Scientist: The target is 3-keto-L-gulonate-6-phosphate decarboxylase from Enterobacteriaceae.

Target sequence: MRVRDLKALYPHKIVLADAKIADAGKILSRMCFEANADWVTVICCADINTAKGALDVAKEFNGDVQIELTGYWTWEQAQQWRDAGIQQVVYHRSRDA

Starting minibinder: MTLIEQIREILRQAAEAASPDDDFGERMERALSMVDNDEDYDAVDDILAELFEDIGITFRVSN

Co-folded model of the target and the binder:
């Protein structure tokens, strides 16, 4: 089922494209938003300009970008995300507790 | 580097970047002193959420 089909059935739900974008942020994010995703993920090791590019495209679609926290990252990067206009970060954790 | 070691380093970096008028560093050092082991995921998540909230970023955990 494509993202676009899901939005037709559930228009009030947030649809996340877990794209794990690491490069080509404008191109890849645009593909996701054109398929009616609301949010896309950019992995934290991506260059800040990749995240900025994805965010610029997200604004065209009234969508958003999540930075996916995995592996090593720094507080300097987090401040760069804030300064770029990132509003969300996400940590993927499997829970069986 | 363990998760806790990374978090301690991030808290040190955040405290160093904090304004002198802000009690952020004191709050973060107190929070760090309460983490007993690497398996206290709820405590770690609470620390990270507060850390990001301080700079206006929403922290989420997903499965």
């Amino acid at each position: 089922m494509r993202v676009r089909d899901l939005k037709a059935l559930y228009p009030h739900k947030i649809v996340l494209a877990d794209a794990k974008i690491a490069d080509a942020g404008k191109i890849l994010s645009r593909m996701c938003f054109e398929a009616n995703a609301d949010w896309v993920t950019v992995i934290c090791c991506a260059d800040i300009n990749t995240a900025k590019g994805a965010l610029d495209v997200a604004k065209e679609f009234n969508g958003d970008v999540q930075i996916e926290l995995t592996g090593y990252w720094t507080w300097e990067q987090a401040q760069q995300w804030r300064d770029a206009g990132i509003q969300q970060v996400v940590y993927h954790r499997s829970r069986d507790a | 580097m363990t998760l806790i070691e990374q978090i301690r380093e991030i808290l040190r970096q955040a405290a160093e970047a904090a304004s002198p008028d802000d009690d952020f560093g004191e709050r973060m050092e107190r929070a760090l002193s309460m983490v007993d082991n690497d398996e206290d995921y709820d405590a770690v998540d609470d620390i990270l959420a507060e850390l990001f909230e301080d700079i206006g970023i929403t922290f989420r955990v997903s499965n």

All structures and binding outcomes here are predictions drawn from models of the complex, not measurements.

The first step is Q13E, in the binder's first helix. What happens?

Colleague: It is predicted to be tolerated, and the starting design remains the incumbent. Like glutamine, glutamate lies against the target's W75 and hydrogen bonds to its backbone. The two are similar in shape, and the added charge seems to matter little.

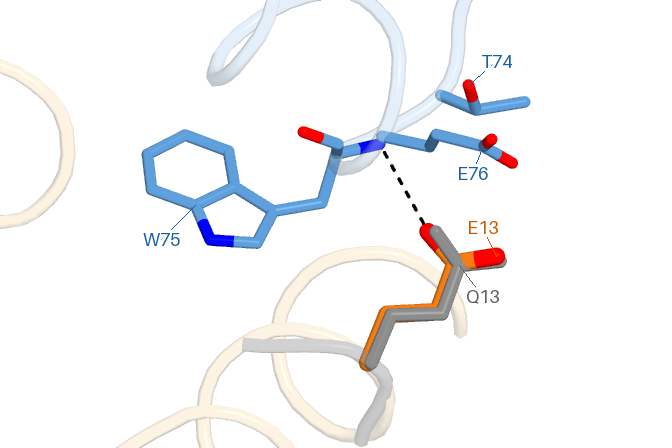
Q13E near the target's T74, W75 and E76, with the old side chain gray, the new one orange and target residues blue. Only one of the repeated predictions is pictured each time, with dashes for its possible hydrogen bonds; only those that persist from model to model count as bonds in the text.

Scientist: What about D45S, in the third helix?

Colleague: The modelled interaction is about as strong as before, so D45 stays. Aspartate forms a salt bridge with the target's R93, while serine makes no lasting contact. That charge pair appears dispensable, perhaps because water competes for both partners.

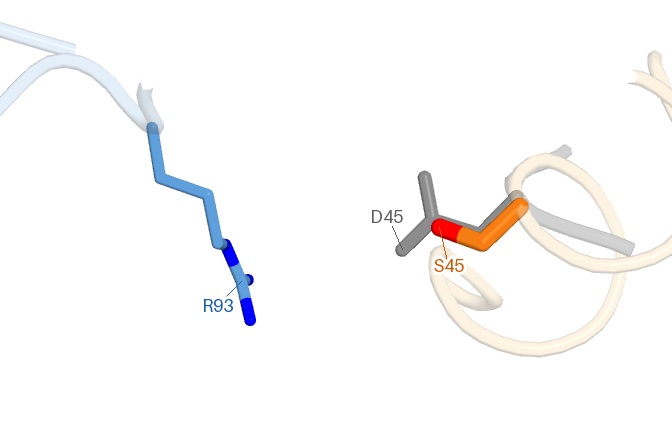
D45S beside the target's R93.

Scientist: And R60N, on the binder's strand?

Colleague: Predicted binding hardly moves, and the incumbent stands. Arginine rests on the target's W39 and hydrogen bonds to Q88. Asparagine gives up both, but touches V90 and adds a hydrogen bond to the V89 backbone. The main-chain pairing with the target's V89 and Y91 survives, and may matter more than the side chain.

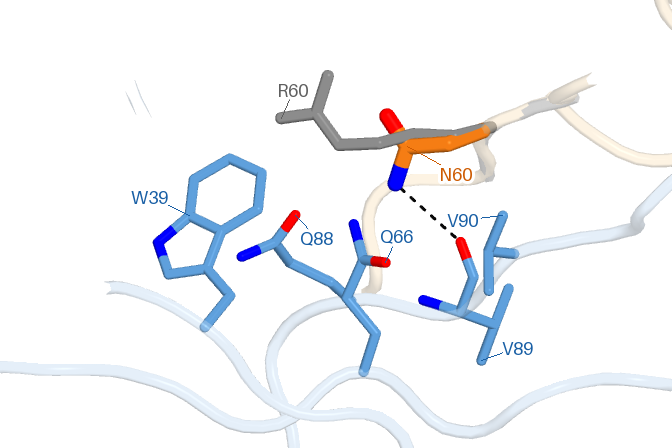
R60N among the target's W39, Q66, Q88, V89 and V90.

Scientist: How does A14I fare, in the first helix?

Colleague: It is predicted to bind much more tightly and becomes the incumbent. The contacts don't explain why. Alanine sits against the target's W75, yet isoleucine only grazes it. The binder's Q6 gains contact with W73, while its Q13 loses the hydrogen bond to W75 and its F52 leaves W81. The larger hydrophobic side chain might settle the helix against the rest of the binder, but that is conjecture.

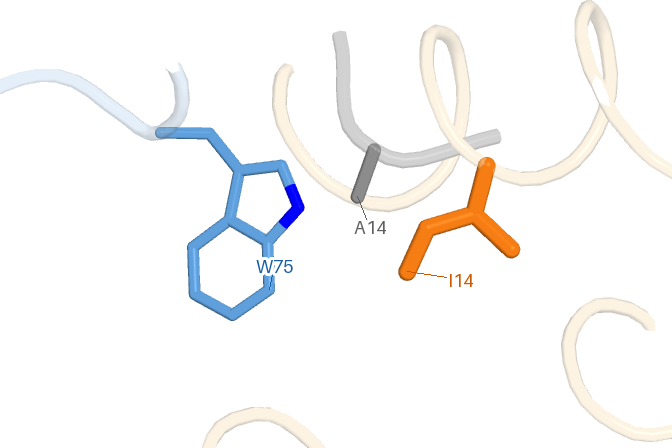
A14I beside the target's W75.

Scientist: What does Y41Q do, in the third helix?

Colleague: The modelled interaction holds level, so the A14I design carries on. Glutamine lies against the target's R93 just as tyrosine does, which suggests this contact needs no aromatic ring.

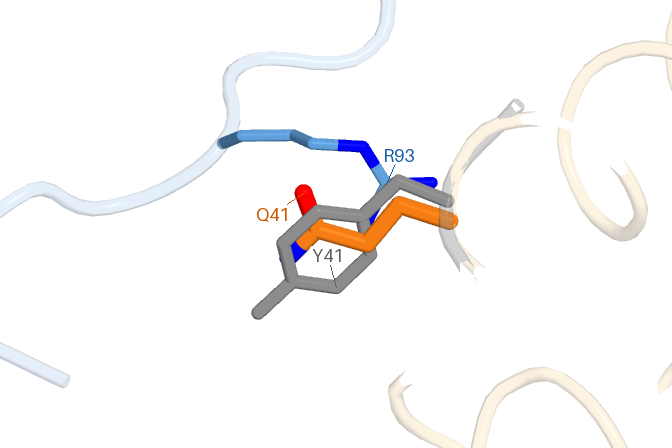
Y41Q next to the target's R93.

Scientist: Back on the strand, what about R60W?

Colleague: This change is predicted to be tolerated, without displacing the incumbent. Tryptophan keeps arginine's contact with the target's W39, the hydrogen bond to Q88 and the backbone pairing. It also reaches V90, while the binder's I57 loses touch with W81. With arginine, asparagine and tryptophan faring alike, the backbone seems to do most of the work here.

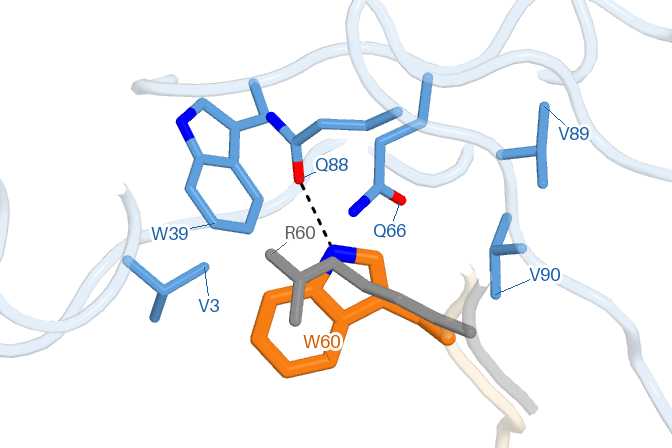
R60W with the target's W39, Q88, V89 and V90.

Scientist: What comes of F52V, in the third helix?

Colleague: The modelled interaction gets far weaker, and F52 is retained. Its ring nestles among the target's L69, W73, W75, A78 and V89, whereas valine merely brushes W73, W75 and V89. The binder's L51 and F59 lose hydrophobic contacts too, and a few gains near the binder's N-terminus don't compensate. Valine is probably too small to fill this hydrophobic patch and support the packing around it.

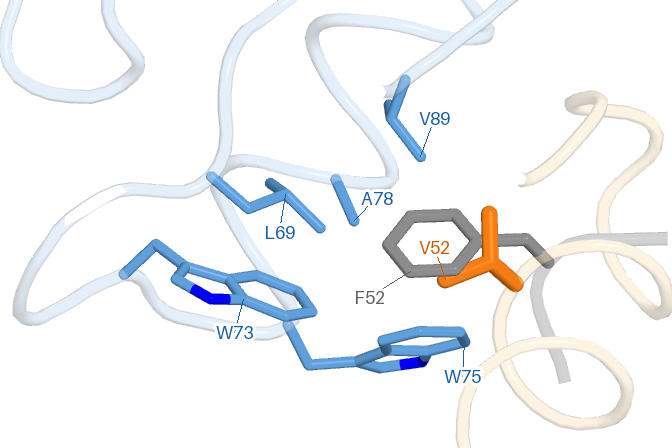
F52V amid the target's L69, W73, W75, A78 and V89.

Scientist: And L48K, one turn earlier?

Colleague: That variant is predicted to bind much more weakly, so the incumbent keeps its leucine. L48 lies on the target's W73; lysine loses that contact and only skims Y91. The likely cost is removing a hydrophobic partner from the tryptophan while placing a charge where it is poorly solvated.

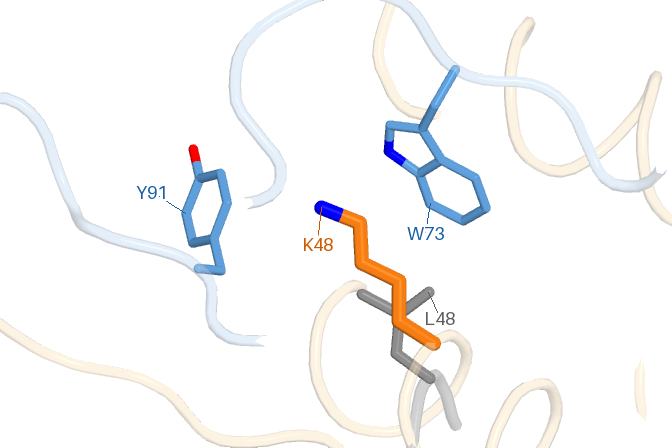
L48K with the target's W73 and Y91.

Scientist: How about I55T, toward the end of that helix?

Colleague: The change is predicted to be damaging and is dropped. Isoleucine touches the target's W75, A78 and R82, and threonine keeps W75 and R82 but misses A78. Both are branched, but threonine is smaller and polar, so it presumably covers this surface less well.

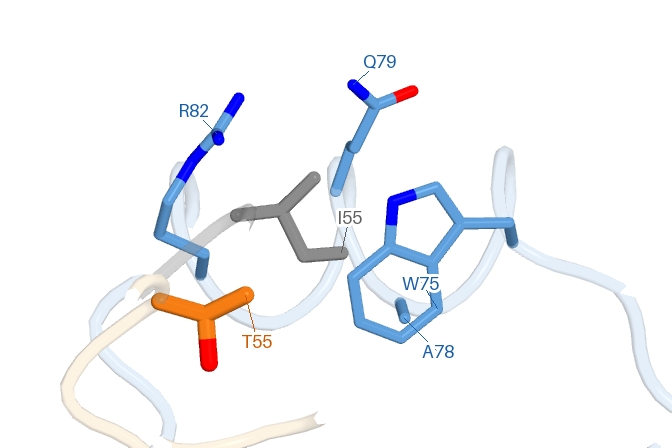
I55T near the target's W75, A78, Q79 and R82.

Scientist: What happens with I10K, in the first helix?

Colleague: The modelled interaction gets weaker, and I10 stays. Isoleucine rests on the target's W73 and W75. Lysine touches both, adds T74 and hydrogen bonds to the W73 backbone, but the binder's Q6 loses its own packing and hydrogen bond there. Lysine may simply displace Q6 while offering the rings a poorer hydrophobic partner.

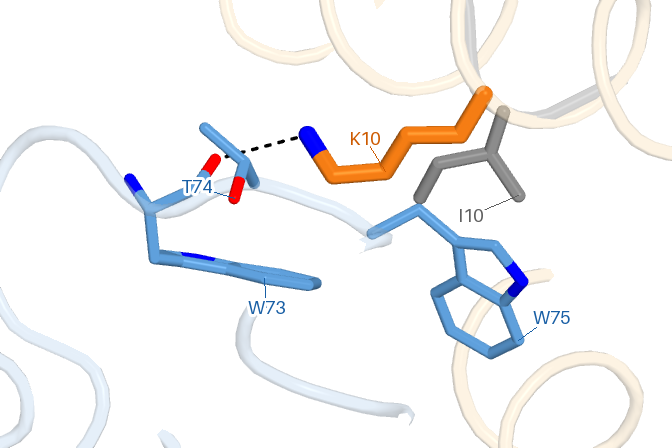
I10K against the target's W73, T74 and W75.

Scientist: And Q13Y, a turn further along?

Colleague: It is predicted to bind more tightly, making the design with A14I and Q13Y the incumbent. Glutamine by now scarcely reaches the target's W75, whereas tyrosine lies against W75 and E76 and hydrogen bonds to Q79. The binder's M1 and E9 also engage Y72, and I14 settles on W75. Since glutamate made no difference on the starting design, the benefit plausibly comes from a broad ring with a polar tip.

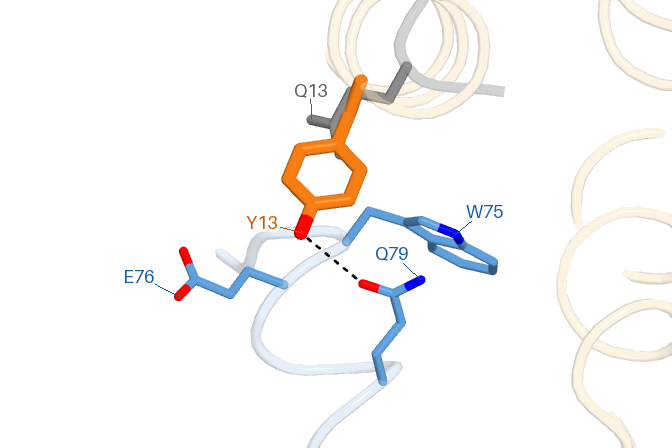
Q13Y with the target's W75, E76 and Q79.

Scientist: What about G56K, in the loop before the binder's strand?

Colleague: It is predicted to be severely damaging, and the incumbent stands. Glycine has only a glancing contact with the target's Q87. The lysine variant cannot be placed reliably on the target, so its contacts offer no explanation. Glycine allows backbone angles that other residues resist, and this turn may need them to position the strand.

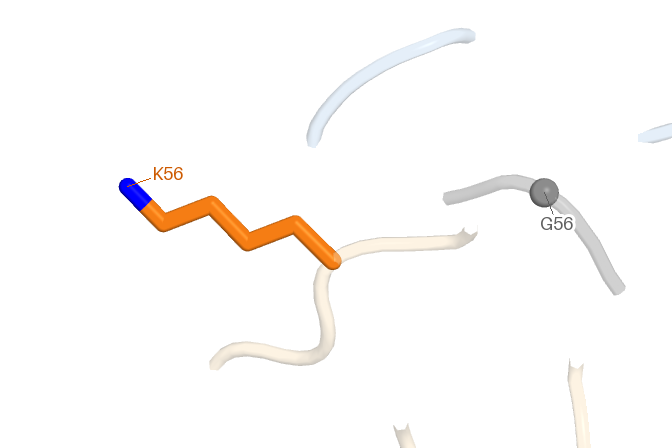
G56K, with the variant overlaid on the earlier design's pose and no target residue near enough to draw.

Scientist: How does S33D do, in the second helix?

Colleague: Predicted binding is essentially unchanged, so S33 remains. Neither serine nor aspartate makes a persistent contact with the target, which probably leaves the new charge little to affect.

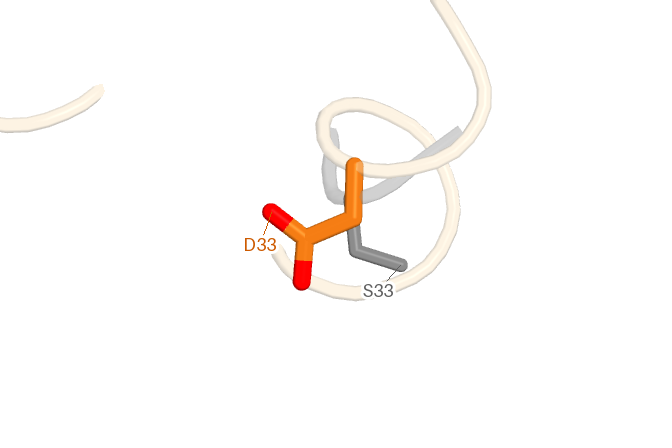
S33D, with no target residue close enough to show.

Scientist: And E9D, in the first helix?

Colleague: The prediction is that it is tolerated, though it isn't carried forward. Glutamate touches the target's Y72 and hydrogen bonds to it, and the shorter aspartate loses both interactions. That contact therefore seems to contribute little.

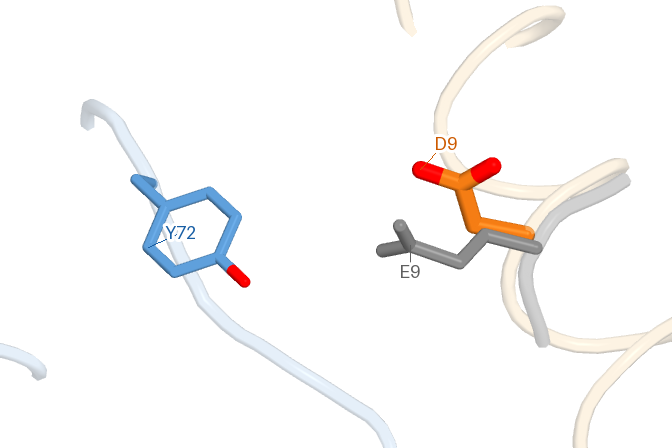
E9D beside the target's Y72.

Scientist: What does Y41D bring, in the third helix?

Colleague: The modelled interaction is neither stronger nor weaker, and Y41 stays. Aspartate keeps tyrosine's contact with the target's R93 and adds a salt bridge. Removing a bridge to R93 with D45S made no difference either, so charge pairing there appears to count for little.

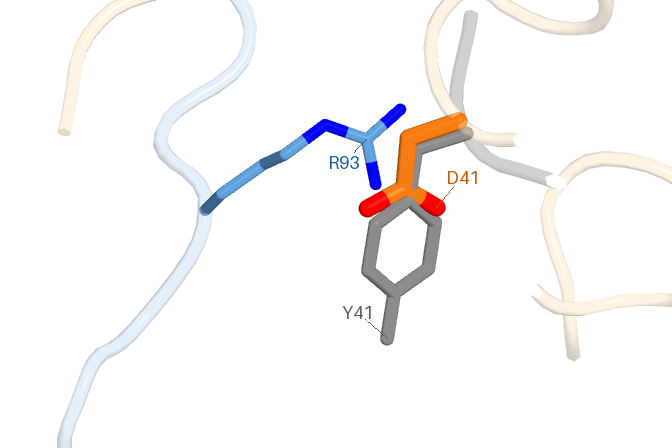
Y41D alongside the target's R93.

Scientist: What about T58E, on the strand?

Colleague: It is predicted to bind about as tightly as the incumbent, which keeps its place. Both residues make main-chain hydrogen bonds with the target's Q87 and V89, and glutamate also leans on Q88. As at binder position 60, the pairing seems largely indifferent to the side chain.

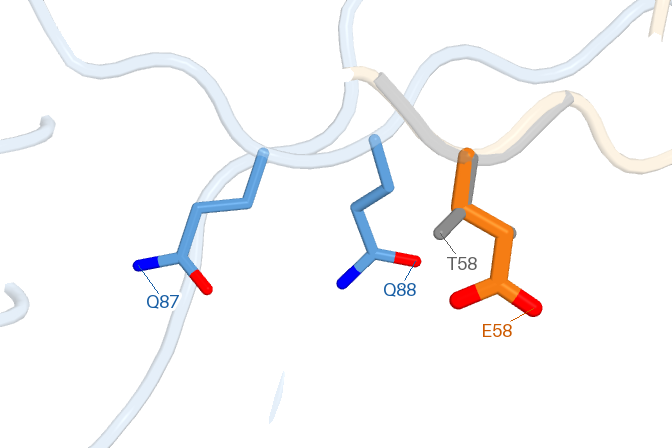
T58E with the target's Q87 and Q88.

Scientist: And I57L, in the loop just before it?

Colleague: This is predicted to be tolerated, with no gain, so I57 is kept. Isoleucine touches the target's W81, R82, I86, Q88 and V89. Leucine holds on to R82 and I86 and picks up Q87, while the binder's I55 slips off R82. A similarly sized hydrophobic residue apparently serves despite the shifted contacts.

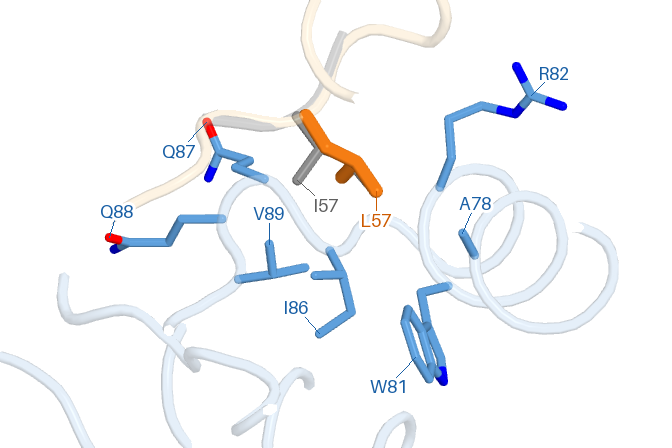
I57L among the target's W81, R82, I86, Q87, Q88 and V89.

Scientist: Which design comes out best overall?

Colleague: The one carrying A14I and Q13Y. It is predicted to bind far more tightly than the starting design, and its modelled interface is confident.

Final sequence: MTLIEQIREILRYIAEAASPDDDFGERMERALSMVDNDEDYDAVDDILAELFEDIGITFRVSN

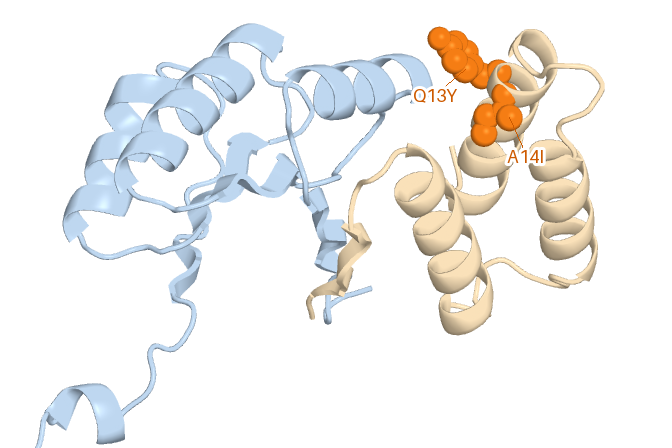
The final complex, with the target pale blue, the binder pale orange and the changed side chains, Y13 and I14, as orange spheres.

Scientist: So what does this target want from a binder?

Colleague: The predictions favor hydrophobic cover for the target's W73 and W75 and the neighboring L69, A78 and V89. On the binder, that means a large ring at 52 and aliphatic side chains at 10, 48 and 55, although L48 makes no steady target contact in the final model. Isoleucine is favored over alanine at 14, for unclear reasons, and tyrosine at 13 reaches across W75 to Q79.

They also favor keeping glycine at 56, ahead of a strand whose residues 58, 60 and 62 pair with the target's backbone between Q87 and R93. Side chains can vary at 58 and 60, and either isoleucine or leucine suits 57. Polar contacts with the target's R93 and Y72 appear to add little. The changes to avoid are shrinking F52, making 55 smaller and polar, and putting lysine at 10, 48 or 56.